Design review of an antibody Fv against an ABM domain-containing protein

The starting design is an antibody Fv aimed at an ABM domain-containing protein from Alphaproteobacteria. All structures and binding outcomes here are computed, not measured.

Target sequence: MARVQSIARFKIHPGKTEEFKRLSANCMALAKANDTGTIRYDIFMNDDETEALVYEEFESSEAALIHFGNMGENAAAIFNIVDMEGETWGEPTGEHRKSLEEHGVKGLKPFMRFSE

Starting design: VH: EVQLVESGGGLVQPGGSLRLSCAASGYTSPIYDINWVRQAPGKGLEWVGDIGMLSGLINYNQNFKDRFTISRDKSKNTAYLQMNSLRAEDTAVYYCARSSLDVFKGELDFYWGQGTLVTVSS VL: DIQMTQSPSSLSASVGDRVTITCRASESLSSNLVTILNWFQQKPGKAPKLLIYSADKLQSGVPSRFSGSGSGTDFTLTISSLQPEDFATYYCHQGSNSFQAFGQGTKVEIK

Computed backbone of the complex, before any changes:
């Protein structure tokens, strides 16, 4: 199966930074405990903690769907307190691709790679 | 439309075993859990456990973990409840229920099957 | 493990009455910033049906006379004007990623 890589950029709603941090910690703990096929799940914040970037890499679209299911309500709560933009350059398939398209995640084509 | 059909209920003697099946069909997301919930005659609902149909992650009510095993066959969209060392107090209607959460919209669907009766009696 | 306690265990009411059912959690459901509290309706001989999820969100197809509220440990289901089809048993339910629990139920009967 083709690997899927994506980023999500969050603009955290005013006054919601501490809530975002706690929900993110919950999501990370659930992912660490229960994910299969997650290669990377990294969260970065800007200096004033008003924005976050989430980098995700999965072995497959199935692994990505498992990841979102495992985070469950905690992920749903995050989406309620942020504005999100996302991009993917892997090869999402099936229901994963449909979900990404429905939520406006931009697909990027491979152009040049340093490694094969 | 989501459809859930429990099967495998019936009469069994104390100490016996029984395997229930929950077959799911429909046109909704493949990301869902199957929940096992039982209801003894005249009593309330009691959660037995659940399984993520994609992830295979299983959670149990600790009261049943030593005697009941949940499993699934992803290719058949079917979850199973294996019940061992059955006792009279296990007599109940056993429901399966499909739950799915759209994390982007925060919308929950929770659909129940018709239930299957298990009677544990000499 | 979180236990859910409903009150009352039963009540009698007339068509048109306002009915309030309460549910108390043994621990706050808001401590992790996620409230996973649902309400189900069950009629005799039938499977339960979801009415309310996330404490106050109405499931699609459920009449607007049903509403939910509450946070922390205390939650309510309100039926603003009871209808003949609303005579049933109602269950609150908490669902975390690792544990679920139902209240013992509240039976709503015709007076």
């Amino acid at each position: 199966m083709a690997r899927v890589q994506s980023i999500a950029r969050f603009k955290i709603h005013p006054g919601k930074t501490e809530e975002f941090k706690r929900l993110s910690a919950n999501c990370m703990a659930l992912a660490k405990a229960n994910d299969t096929g997650t290669i990377r799940y990294d969260i970065f914040m800007n200096d004033d903690e008003t924005e976050a970037l989430v980098y995700e890499e999965f072995e497959s679209s199935e692994a990505a769907l498992i990841h979102f299911g495992n985070m469950g309500e905690n992920a749903a709560a995050i989406f309620n307190i942020v504005d999100m933009e996302g991009e993917t350059w892997g090869e999402p398939t099936g229901e994963h691709r449909k979900s990404l398209e429905e939520h406006g995640v931009k697909g990027l084509k491979p152009f040049m790679r340093f490694s094969e | 439309e989501v459809q859930l059909v429990e099967s495998g209920g019936g009469l069994v003697q104390p100490g016996g075993s029984l395997r229930l099946s929950c077959a799911a069909s429909g046109y909704t997301s493949p990301i869902y859990d199957i929940n096992w919930v039982r209801q003894a005659p005249g009593k309330g609902l009691e959660w037995v456990g659940d399984i993520g149909m994609l992830s295979g992650l299983i959670n149990y009510n600790q009261n049943f973990k030593d005697r009941f095993t949940i499993s699934r066959d992803k290719s058949k969209n079917t979850a199973y409840l294996q019940m061992n060392s059955l006792r009279a107090e296990d007599t109940a209607v056993y429901y399966c229920a499909r739950s799915s959460l759209d994390v982007f919209k925060g919308e929950l669907d929770f659909y129940w099957g018709q239930g299957t009766l298990v009677t544990v009696s000499s | 493990d979180i236990q859910m306690t409903q009150s009352p265990s039963s009540l009698s009411a007339s068509v048109g009455d306002r009915v309030t059912i309460t549910c108390r959690a043994s621990e706050s459901l808001s401590s992790n910033l996620v409230t996973i509290l649902n309400w189900f309706q069950q009629k005799p001989g039938k499977a339960p049906k979801l009415l309310i999820y996330s404490a106050d969100k109405l499931q699609s197809g459920v009449p607007s006379r049903f509403s939910g509220s509450g946070s922390g440990t205390d939650f309510t289901l309100t039926i603003s004007s009871l209808q003949p089809e609303d005579f049933a048993t109602y269950y609150c339910h908490q669902g975390s990623n690792s544990f679920q629990a139902f209240g013992q139920g509240t039976k709503v009967e015709i007076k």

Numbering runs sequentially along each chain, not by an antibody scheme. Binder residues are marked VH or VL, and unmarked residues belong to the target.

The Fv sits on a mostly helical face. In CDR-H3, VH L101 and VH V103 cover the loop residue G72 and its neighbours, VH F104 lies against F68, F79, M84 and H103, and VH K105 pairs with E102. CDR-H1 and CDR-H2 meet E62, L65, I66, N34 and E95, while framework residue VH K74 forms a salt bridge with E62. VL reaches N26, L30, N70, E73 and N74.

Trial 1. The swaps are V to I at VH position 103, where valine touches G72, A75 and A76, and I to V at VL position 36, where isoleucine touches E73. Once both are adopted, the binder is predicted to bind more tightly, and this becomes the best design so far. VH I103 keeps the old contacts and adds F68 and F79, VL V36 still meets E73, and VL N97 now meets it too. The extra methyl group plausibly fills space beside the aromatic rings, though neither swap is tested alone.

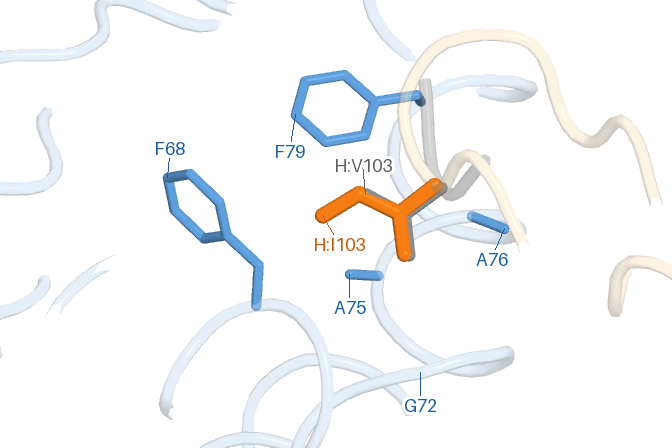
V to I at VH position 103, with the old side chain gray, the new one orange, and target residues F68, G72, A75, A76 and F79 blue. In every panel, a dashed line is a polar contact in that particular model; a bond that most other predictions lack is treated as absent in the text.

Trial 2. The swap is L to G at VL position 33, a CDR-L1 leucine that only grazes R22. It is predicted to hurt binding and is dropped. Glycine brushes E19 and R22, and VL V34 gains contact with E73 and N74. However, VH F104 leaves F68, and VL N97 loses its hydrogen bonds to N70 and E73. A more flexible loop may let the whole Fv shift.

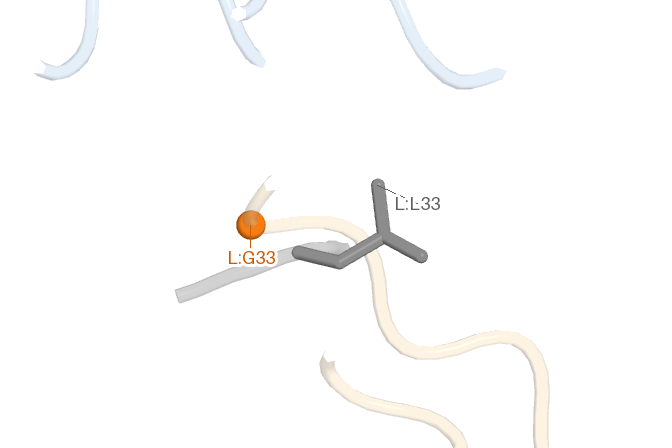
L to G at VL position 33, with the old binder laid onto the new pose and no target residue near enough to draw.

Trial 3. The swap is L to E at VH position 101, which rests on G72 and E73. If the binder takes it on, engagement will likely be severely impaired, so the leucine stays. The variant has no reliable modelled pose. A carboxylate here would probably be repelled by E73 and would also sacrifice the nonpolar cover over G72.

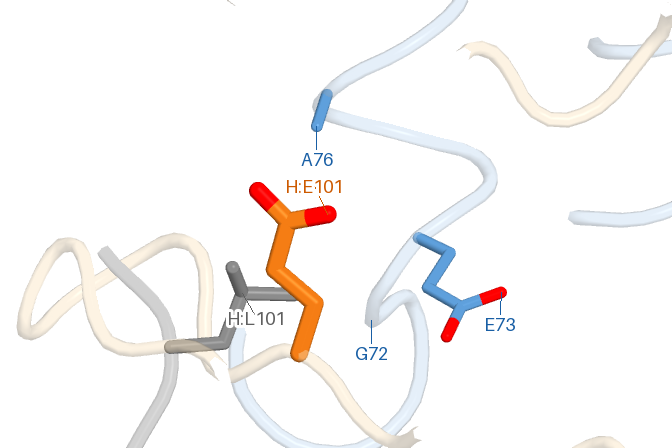
L to E at VH position 101, with G72, E73 and A76.

Trial 4. The same leucine over G72 and E73 takes another swap, L to K at VH position 101. The binder bearing it is predicted to underperform the best design so far, and it is set aside. Lysine forms a salt bridge with E73 but leaves G72. CDR-L1 gains contacts with R22 and N26, while VH F104 loses F68 and VL N97 loses E73. With both charges faring poorly, the position seems to need nonpolar packing more than charge pairing.

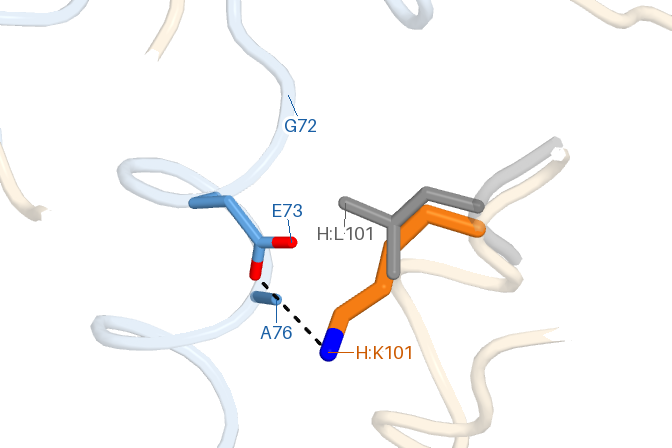
L to K at VH position 101, with G72, E73 and A76.

Trial 5. The swap is D to Q at VH position 102, where aspartate makes only light contact with H103. Evaluation suggests much poorer binding, and the aspartate is kept. No dependable pose emerges. So slight a contact does not explain the loss, although the short acidic side chain may help shape CDR-H3.

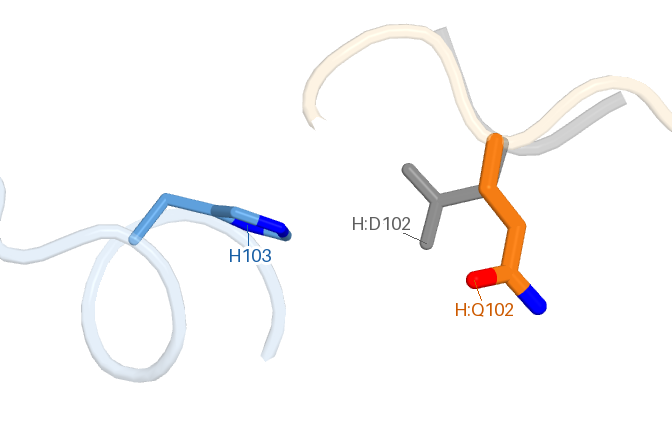
D to Q at VH position 102, with H103.

Trial 6. The swaps are L to D at VH position 54 and N to Y at VL position 97. The leucine lies against E62, L65 and I66, while the asparagine hydrogen-bonds to the N70 backbone and, through its own backbone, to E73. With both adopted, the binder is expected to bind far more loosely, and neither is kept. Its placement on the target is uncertain. Either swap could be responsible: aspartate brings charge to a greasy patch beside E62, and tyrosine may be too bulky for the asparagine's site.

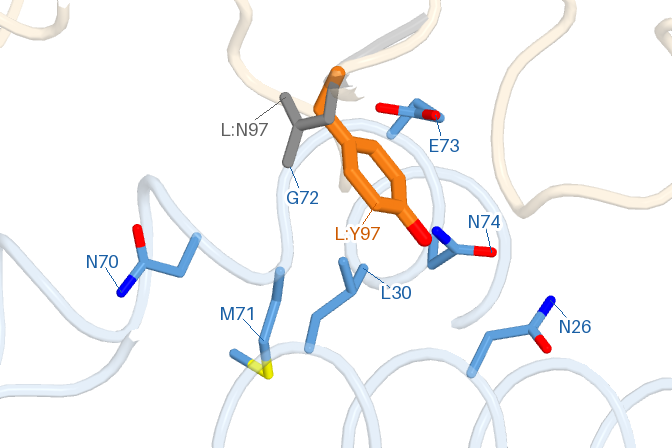
N to Y at VL position 97, with the variant laid onto the earlier pose near N26, L30 and N70 through N74.

Trial 7. The swap is G to N at VH position 52, a CDR-H2 site with no steady target contact. It is predicted to help binding and joins the best design so far. The asparagine makes no steady contact either. Elsewhere, the VL N32 backbone gains hydrogen bonds to R22 and N26, VL L33 settles against N26, and VL N97 releases E73. The effect is presumably indirect, perhaps through the shape of CDR-H2.

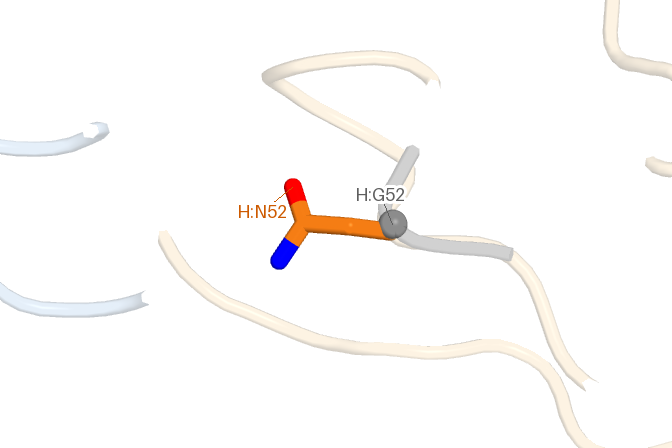
G to N at VH position 52, with no target residue near enough to draw.

Trial 8. The swaps are T to L at VH position 28, D to S at VH position 102, and L to P at VL position 33. The threonine has no steady contact, the aspartate grazes H103, and the leucine now lies against N26 and L30. If the binder takes on all three, engagement will likely be greatly impaired, so they are dropped. Neither new VH residue holds a contact, and the proline merely brushes E19. The backbone hydrogen bonds from VL N32 to R22 and N26, and from VL V34 to N74, disappear. Proline may distort CDR-L1, but the swap at VH position 102 is also suspect.

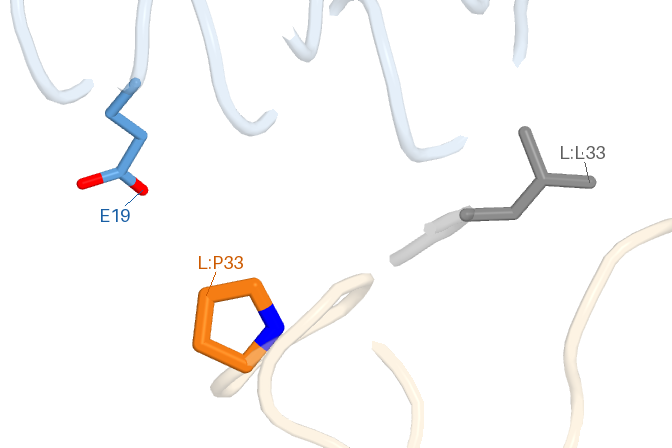
L to P at VL position 33, with E19 and the old binder laid onto the new pose.

Trial 9. The swap is K to H at VH position 105, where lysine by now only skims H103. The variant is predicted to underperform the best design so far and is not kept. Histidine packs against H103 and hydrogen-bonds to it, VL T35 reaches A77, and VL N97 regains its bond to E73. Yet VL N32 loses its bonds to R22 and N26, and VL L33 leaves N26. The local gain may come at the cost of CDR-L1's seating.

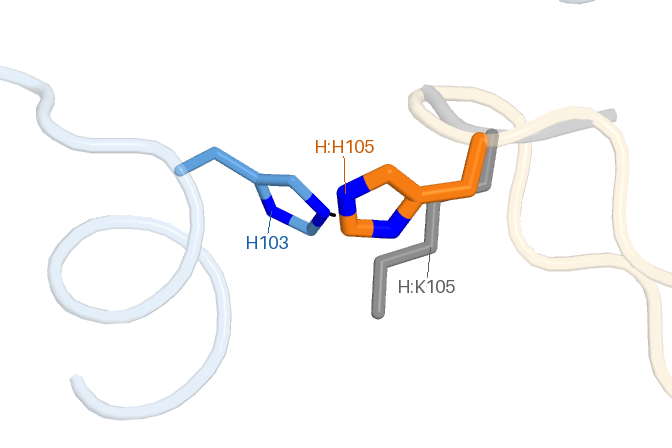
K to H at VH position 105, with H103.

Trial 10. The swaps are K to T at VH position 105, D to S at VL position 56, and G to R at VL position 95. The lysine skims H103, and the two VL residues have no steady contact. Evaluating them together suggests better binding, and all three enter the best design so far. Threonine likewise skims H103, and neither new VL residue holds a contact. The contacts do not explain the gain, and no single swap can be credited.

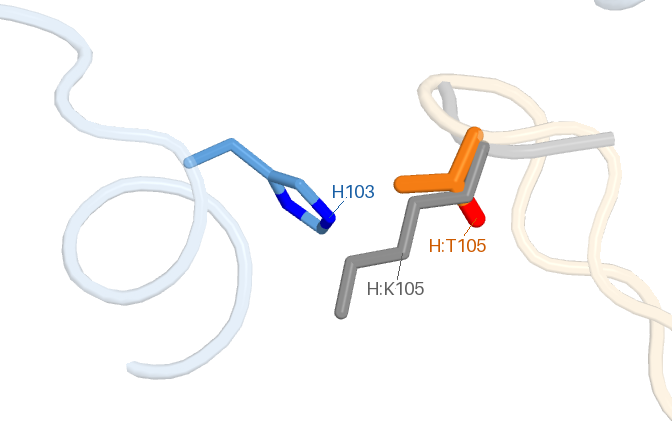
K to T at VH position 105, with H103.

Trial 11. The swap is T to D at VH position 105, where threonine lightly touches H103. Once it is adopted, the binder is predicted to bind about as before, so the threonine stays. Aspartate makes the same glancing contact, which suggests that this edge position tolerates small polar residues, charged or not.

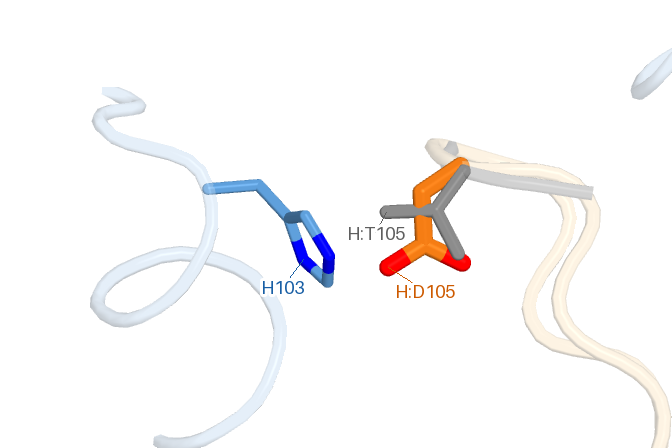
T to D at VH position 105, with H103.

Trial 12. The swaps are P to I at VH position 30, which touches L65 and E95, and L to R at VH position 101, which covers G72 and E73. The pair is predicted to hurt binding badly and is dropped. VH I30 loses L65 and only grazes E95. VH R101 forms a salt bridge with E73 and reaches A76, but both it and VH I103 are off G72. This echoes the lysine result, although losing the proline may contribute.

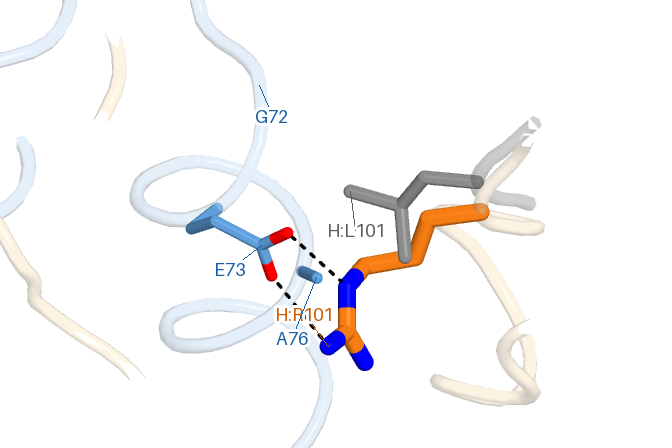
L to R at VH position 101, with G72, E73 and A76.

Trial 13. The swaps are T to S at VH position 28, V to L at VL position 34, and V to F at VL position 36. The threonine grazes E95, both valines touch E73, and VL V34 also packs against N74 and bonds to it through its backbone. With these swaps, engagement will likely be impaired, and none is kept. VH S28 and VL L34 hold no steady contact, while VL F36 and VL R95 meet E73. VL N32 loses R22 and N26, and VL L33 leaves N26. The larger side chains may push CDR-L1 out of place.

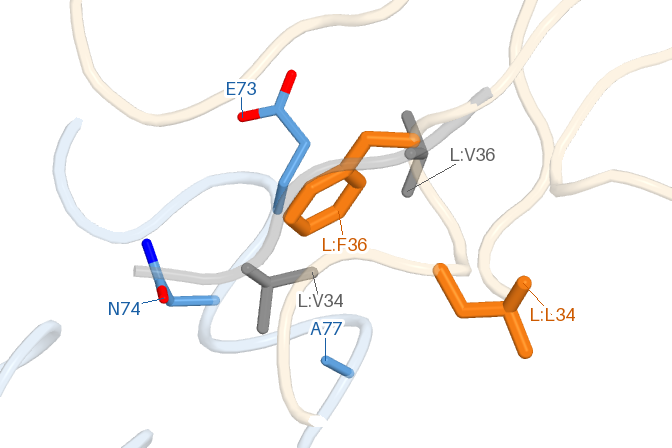
V to L at VL position 34 and V to F at VL position 36, with E73, N74, A77 and the old binder laid onto the new pose.

Trial 14. The swaps are G to M at VH position 106, which grazes A76, and V to H at VL position 34, which sits on E73 and N74. The binder bearing them is predicted to fall far below the best design so far, and both are dropped. Methionine meets A76 and N80, and histidine keeps the valine's contacts while adding L23 and A77. VH I31 also gains E95, and VH I103 gains A76. These added contacts do not explain the loss, though loop strain or burial of the polar histidine might.

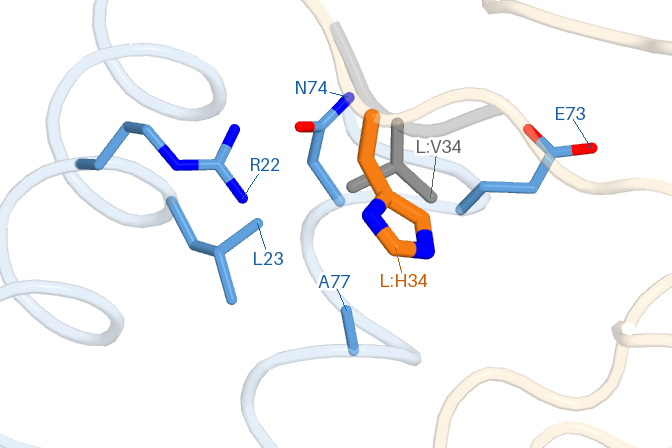
V to H at VL position 34, with R22, L23, E73, N74 and A77.

The best design overall comes from trial 10, with a confidently modelled interface and predicted binding far better than at the start. It carries N52, I103 and T105 in VH, and V36, S56 and R95 in VL.

Final design: VH: EVQLVESGGGLVQPGGSLRLSCAASGYTSPIYDINWVRQAPGKGLEWVGDINMLSGLINYNQNFKDRFTISRDKSKNTAYLQMNSLRAEDTAVYYCARSSLDIFTGELDFYWGQGTLVTVSS VL: DIQMTQSPSSLSASVGDRVTITCRASESLSSNLVTVLNWFQQKPGKAPKLLIYSASKLQSGVPSRFSGSGSGTDFTLTISSLQPEDFATYYCHQRSNSFQAFGQGTKVEIK

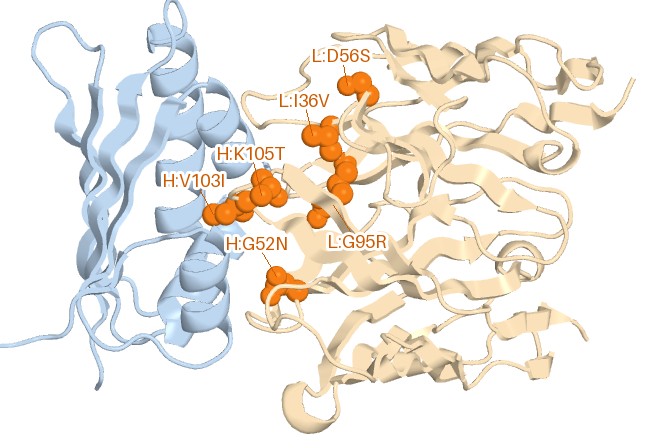
The final complex, with the target pale blue, the binder pale orange, and side chains that differ from the start as orange spheres.

The predictions favor a nonpolar CDR-H3 core: leucine at VH position 101 over G72 and E73, isoleucine at VH position 103 against F68, A75 and F79, and phenylalanine at VH position 104 against F79, M84 and H103. Between them, VH D102 hydrogen-bonds to H103 in the final model and is worth keeping. VH P30, VH I31 and VH L54 cover the patch around L65, with VH K74 pairing with E62. The computed results also favor asparagine at VH position 52 and a small polar residue at VH position 105.

On VL, the predictions favor leucine at position 33 against N26 and L30, compact valines at positions 34 and 36 beside E73, and asparagine at position 97 bonding to N70 and N74. The backbone bonds from VL N32 to R22 and N26 are worth preserving, though they do not rescue the variant in trial 4. The models argue against charge at VH position 101, glycine or proline at VL position 33, and added bulk at VL position 34, although the proline and the bulkier residues appear only alongside other swaps. On this target, a new salt bridge or a wider contact area does not by itself mean better predicted binding.